The target was the regulatory protein RecX from Bacteroidota, or possibly one domain of it. The site was mostly helical, with exposed nonpolar side chains among charged and polar ones.

Target sequence: MTAQDSSTDFFLEKVRHYCDYQERTILEVEQKLKSWSVTDAQITKIITRLEEEDMINEERFARAYALGKMRNNRWGRNKIMAGMFSKGLSELMIQIGLSEIEEEEYREILRKMLANKKIDESDPYKYRIKLAHYALQKGFQSNLIWEIINEMH

The starting design was a 74-residue minibinder: NEEKAERLAEMVLRENSGGGKPTSDDIEDALVAARVFASGDDDDDDDDDDDEDDEERAKLLKIIRKVVKRYLRQ

A model of the two together, with the target as the first chain:
Amino acid sequence: MTAQDSSTDFFLEKVRHYCDYQERTILEVEQKLKSWSVTDAQITKIITRLEEEDMINEERFARAYALGKMRNNRWGRNKIMAGMFSKGLSELMIQIGLSEIEEEEYREILRKMLANKKIDESDPYKYRIKLAHYALQKGFQSNLIWEIINEMH
Amino acid sequence: NEEKAERLAEMVLRENSGGGKPTSDDIEDALVAARVFASGDDDDDDDDDDDEDDEERAKLLKIIRKVVKRYLRQ
Repeated sequence: MTAQDSSTDFFLEKVRHYCDYQERTILEVEQKLKSWSVTDAQITKIITRLEEEDMINEERFARAYALGKMRNNRWGRNKIMAGMFSKGLSELMIQIGLSEIEEEEYREILRKMLANKKIDESDPYKYRIKLAHYALQKGFQSNLIWEIINEMH
Repeated sequence: NEEKAERLAEMVLRENSGGGKPTSDDIEDALVAARVFASGDDDDDDDDDDDEDDEERAKLLKIIRKVVKRYLRQ
């Protein structure tokens, strides 16, 4: 057993606790290991072991992330995609995560969000534009936003 | 960086247009995604009342126009 093998085992055990605390992407684990000055060669070995142990599973991450952000944070698909992209997920994993979104639930979340939003604007035309802008910034698709806003009148 | 923002914008355009010709709505959607990416991984940032910075918007629109041009040439 070399000194490098002992170092690898030490950081593997340390990062297991990081992964055990919550779901992580490969990028998140890499950044954590780099913050501990772990070498690229050791990072590769550690990531491989974590994947073999199912401590990291990016499909599982993507599915939970998409549902969680939609349900708990009221995010639309565009913001969910950007979030998963920033966490290093591949396009395939992002598409898999988005596939968890059931259309009727998604529309109902948007509808409730718009119905509950308070906007201080007396001009009905400006009110609708401000409401649409709010939903757009939450990541909902522009055509869907206007469809729902028009239904509410 | 700009290259990653372009990749994300292209991905959003492809997803929202279904592989067809992007509409102005699709372009606006891609702009939002690029803005969220440029501002970092933020769980609860976009509080109400915050208007988009004009300079930031102009920069992002330049990126989106470039991506749309490339997308339509395919």

Every effect described here came from a computed assessment of a predicted complex, so neither structures nor outcomes were measured. Initially, the binder's first helix lay against the target's M81, A82 and F85, and its second reached from the target's S86 to L136 and S142. An acidic binder loop followed. Each mutant was compared with the working design, the best one so far.

The first mutant, V32A, F37Y and D50L, ranked worse than the start. In the second helix, A32 still met the target's L136 and Y37 its F85 and S86, while loop position 50 remained unengaged. Binder D45 gained a salt bridge to target K138, but binder D25 lost its hydrogen bond to target S142, a possible cause of the decline.

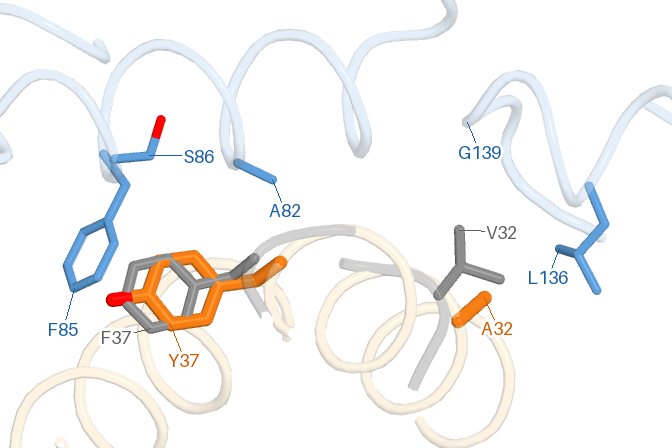
F37Y and V32A near the target's F85, S86 and L136, with old side chains gray, new ones orange and target residues blue. These views use one predicted model apiece and draw its polar contacts as dashes; only those that persist from model to model count as bonds in the text.

R7Q, V32A and D41V together outperformed the start in silico and became the working design. Q7, in the first helix, kept its contact with target F85, and A32 with target L136. In the loop, D41 had only grazed the target's Y65 and K87, whereas valine settled against its W75, A82 and G83, although binder V36 let go of A82. A nonpolar side chain on this nonpolar patch plausibly helped, but was never tested alone.

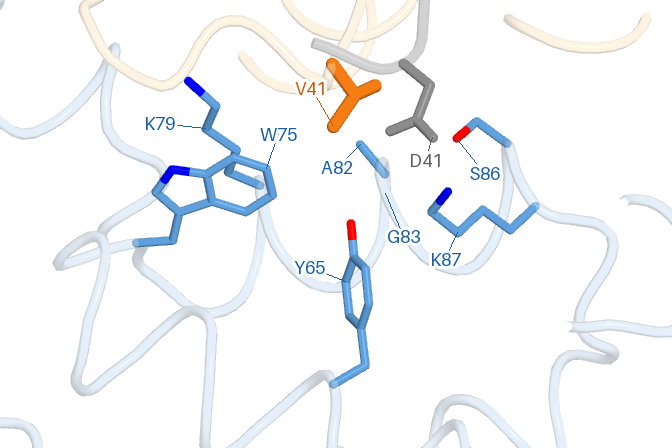
D41V with the target's W75, A82 and G83.

With L8A, A33K and the loop replacement D48P, the design ranked far worse, and no reliable complex was predicted. Binder L8 had rested on the target's A82 and F85, and A33 had brushed its N78 and A82. Alanine may have left a gap, or lysine may have lacked room.

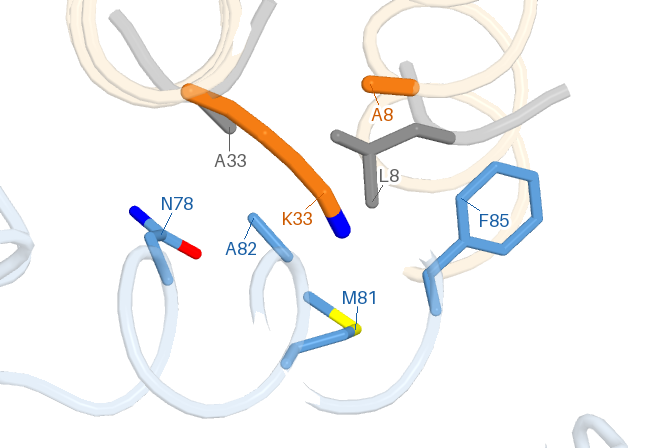
A33K and L8A beside the target's N78, A82 and F85.

The combination of L8V, M11V, A32V and D42E underperformed in silico. V8 kept the leucine's partners, but V11 reached only target E91, giving up M81, F85 and I94. Valine was probably too short to replace methionine across that hydrophobic surface. V32 shifted from target L136 to Q137, binder E28 also lost L136, and loop position 42 stayed marginal.

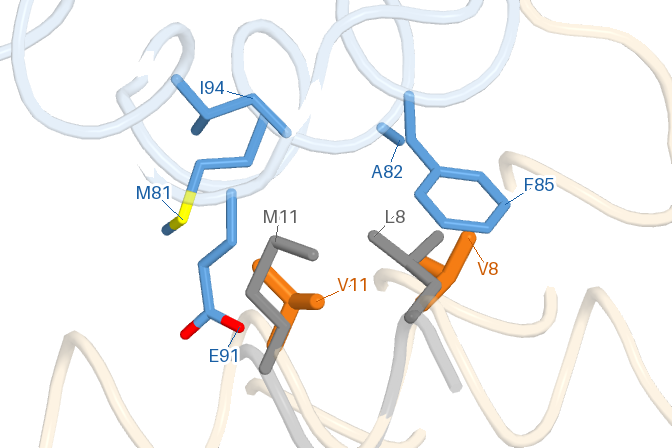
M11V and L8V with the target's M81, F85, E91 and I94.

R14H, D25F, D29N and F37V ranked far worse, yielding no trustworthy binding pose. They altered the binder's salt bridge to target E91, both aspartates that hydrogen-bonded to target S142, and the ring against target F85 and S86. Any of these could have mattered.

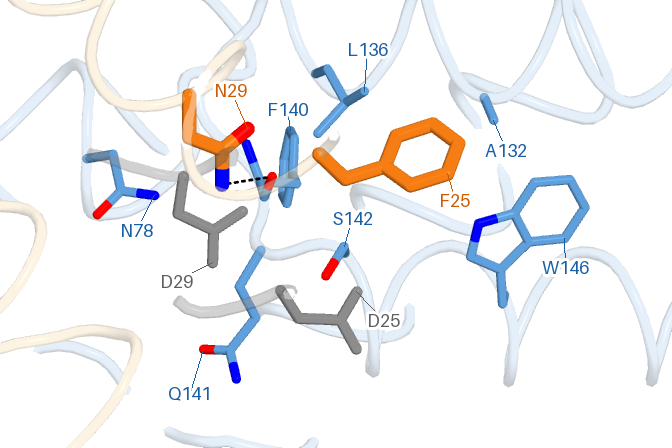
D29N and D25F around the target's Q141 and S142.

The mutant carrying N16T, F37W and V41T underperformed by a wide margin in silico. Tryptophan preserved the contacts with target F85 and S86, but the shorter T16 lost the first helix's hydrogen bond to target N78. T41 only skimmed target W75, suggesting that a hydroxyl suited the patch less than valine's methyl group.

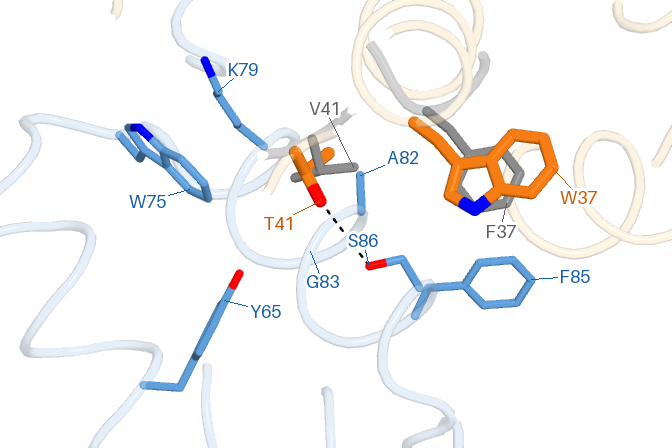
V41T and F37W near the target's W75, A82, F85 and S86.

R14Y, D25Y, V41T and D46Y also ranked far worse. Y25 spread over the target's S142, N143 and W146 without the aspartate's hydrogen bond, and loop residue Y46 found target K79. However, Y14 could not replace the salt bridge to target E91, T41 left its patch, and binder E28 lost target L136. The new aromatic contacts apparently did not compensate.

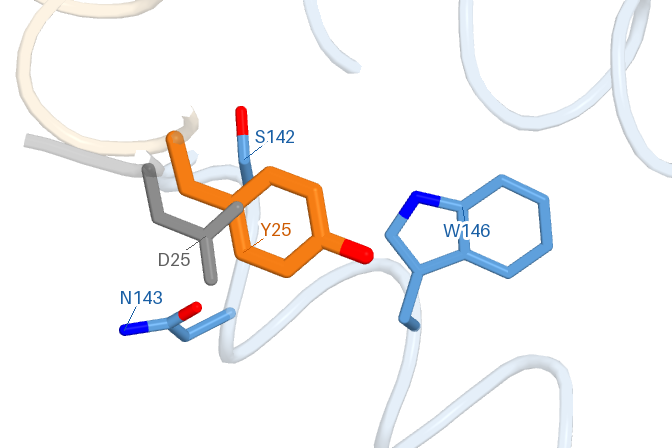
D25Y with the target's S142, N143 and W146.

After L8G, V41A and D46N, the ranking was far worse and the binder had no dependable placement. Two nonpolar side chains that had shared target A82 were cut back, and glycine may also have loosened the first helix. Binder D46 had held no stable contact.

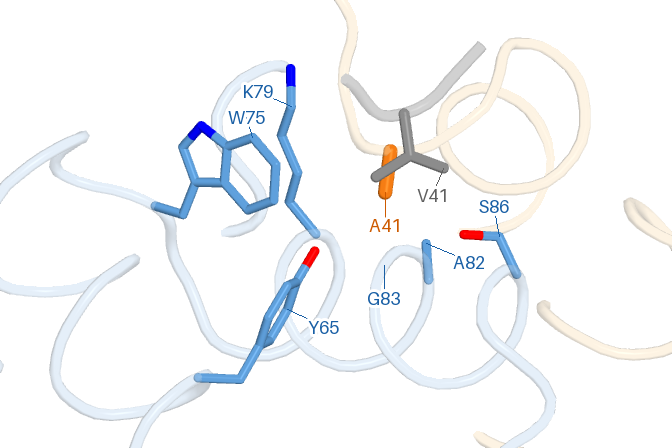
V41A facing the target's W75, A82 and G83.

L8I, M11H and F37T underperformed heavily in silico, again without a credible complex. All three binder positions had touched target F85. Putting more polar residues at two of them probably weakened the hydrophobic cover of that ring.

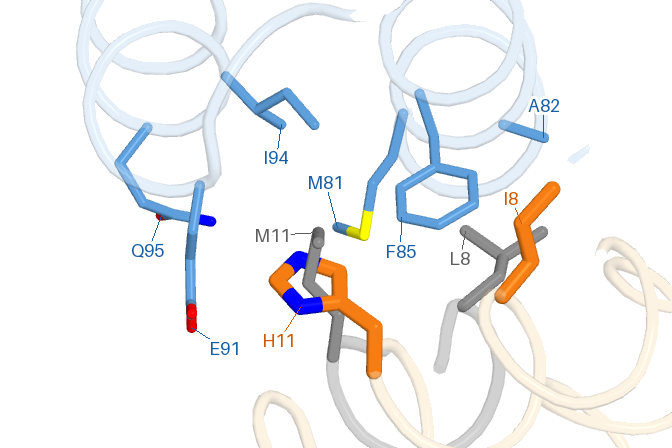
M11H and L8I by the target's M81, A82, F85 and I94.

D25S alone ranked about level with the working design and was not kept. The aspartate had touched and hydrogen-bonded to target S142, while serine bonded to the backbone of target N143. One polar link seemed to substitute for another, with no need for negative charge.

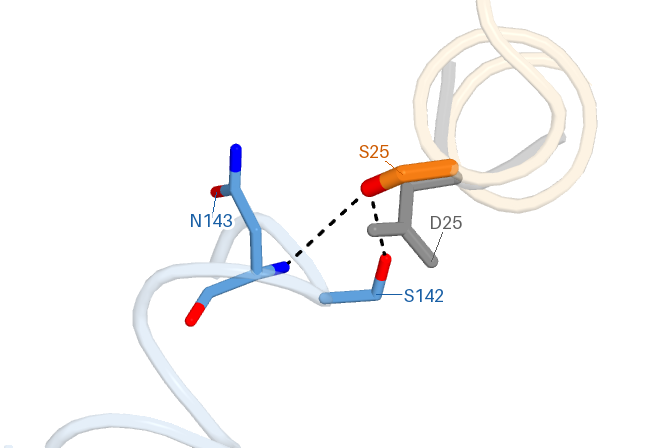
D25S next to the target's S142 and N143.

D44P left the ranking essentially unchanged and was also set aside. This loop aspartate had lightly touched the target's N73, W75 and K138, and proline made no lasting contact, so there was apparently little to lose.

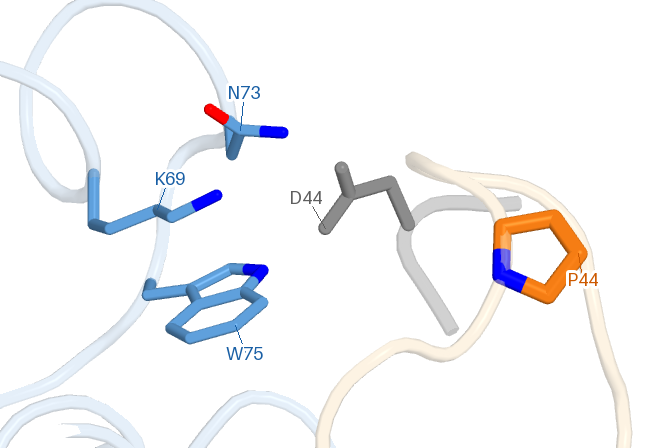
D44P near the target's K69, N73 and W75.

The single replacement D25H outperformed the working design in silico and took its place. Histidine retained the hydrogen bond to target S142 and lay against both S142 and N143, while binder D29 regained contact with target N78. The ring probably helped by combining hydrogen bonding with broader packing, where serine and tyrosine had each offered only one.

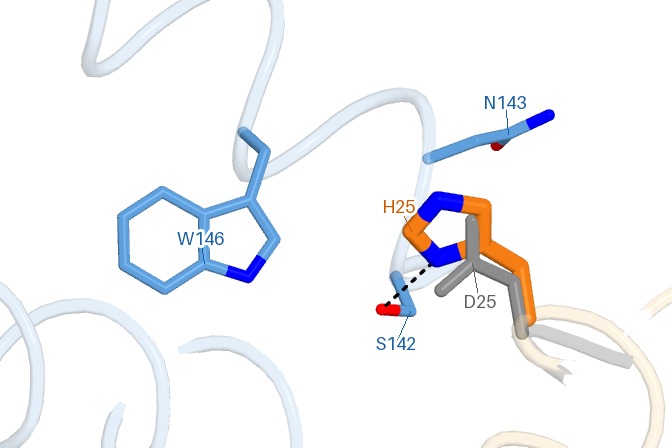
D25H with the target's S142, N143 and W146.

M11S, H25T and F37W ranked far worse, and the predicted pose was unreliable. Serine removed the long side chain that had spanned the target's M81, F85, E91 and I94, and threonine removed the ring at target S142. Their effects could not be separated from that of the bulkier W37.

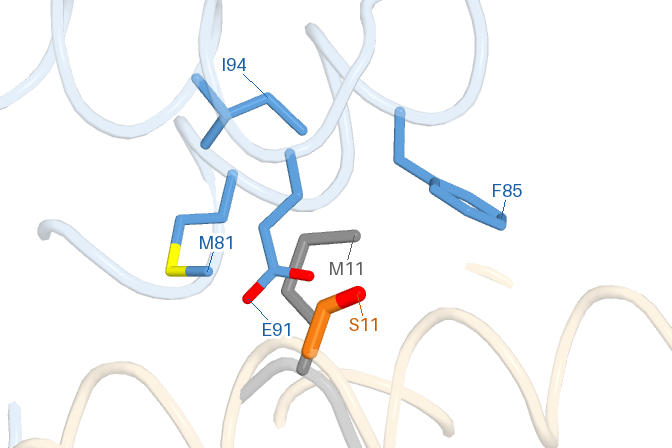
M11S opposite the target's M81, F85, E91 and I94.

A mutant with K4R, N16K and A32G underperformed badly in silico. R4, early in the first helix, added a hydrogen bond to the backbone of target F85. But K16 lost the bond to target N78, G32 lost target L136, and binder E15 and D29 slipped off target M81 and N78, respectively. These losses presumably outweighed the new bond.

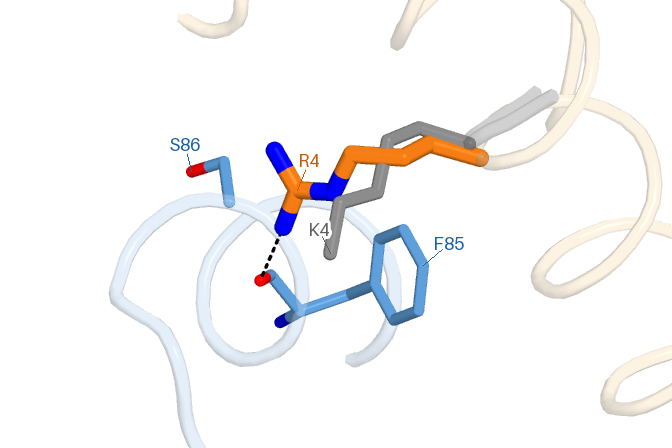
K4R beside the target's F85 and S86.

For K4Y, R14H and F37H, the ranking was far worse, with no convincing complex. Binder positions 4 and 37 had both bordered target F85, and histidine, being short and mostly uncharged, was unlikely to reproduce the salt bridge from R14 to target E91.

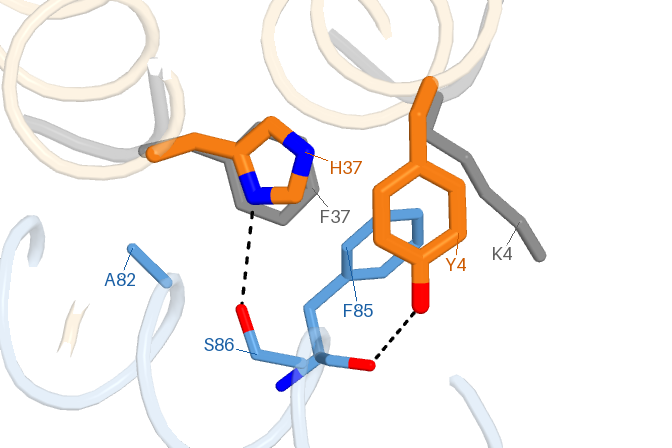
F37H and K4Y around the target's A82, F85 and S86.

V36I, F37Y, D48G and D50L ranked better and were carried forward together. I36 stayed on target K79, Y37 stayed on target F85 and S86, and G48 made no steady contact. Where D50 had grazed target H133, leucine lay against H133 and Q137, and the backbone of binder D42 gained a hydrogen bond to target K79. Better loop anchoring may explain the gain. F37Y and D50L had also been in the first mutant, so their value may have depended on their surroundings.

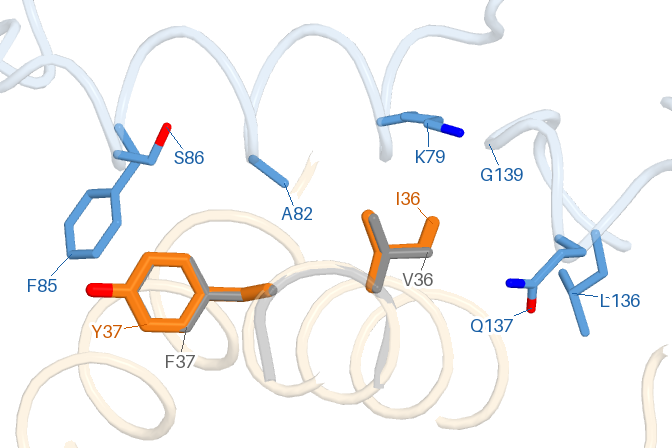
F37Y and V36I with the target's K79, F85 and S86.

That design was the best overall and ranked far better than the start, with a confidently predicted interface. It carried R7Q, D25H, V32A, V36I, F37Y, D41V, D48G and D50L.

Final sequence: NEEKAEQLAEMVLRENSGGGKPTSHDIEDALAAARIYASGVDDDDDDGDLDEDDEERAKLLKIIRKVVKRYLRQ

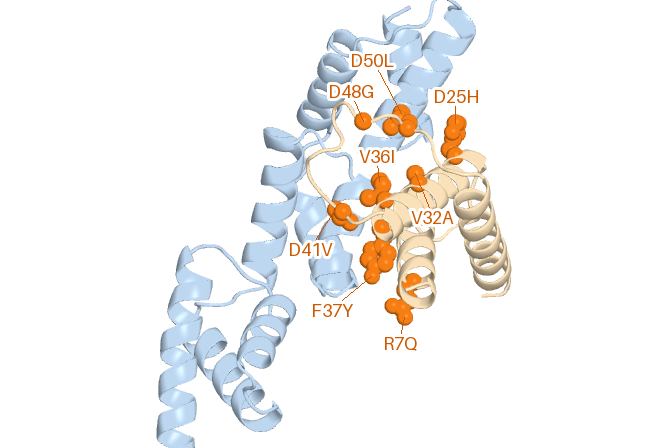
The final complex, with the target pale blue, the binder pale orange and side chains differing from the start as orange spheres.

Taken together, the predictions favored hydrophobic cover for the target's M81, A82, F85 and I94, supplied by binder L8, M11 and a phenylalanine or tyrosine at 37. They favored valine at binder position 41 for the target's W75 patch, alanine at 32 for its L136, and possibly leucine at 50 for its H133 and Q137. The preferred polar pairs were binder R14 with target E91, binder N16 with target N78, and binder H25 and D29 with target S142. In the final model, the binder's loop aspartates 43, 45 and 46 also met the target's K69, K79, R74 and K138.

Only histidine at 25 improved the ranking in isolation, so the other preferences were inferred from grouped replacements and modelled contacts. With that caution, the predictions argued against smaller or more polar side chains at binder positions 8, 11 and 41, nonaromatic residues or histidine at 37, and giving up the polar links at 14 and 16.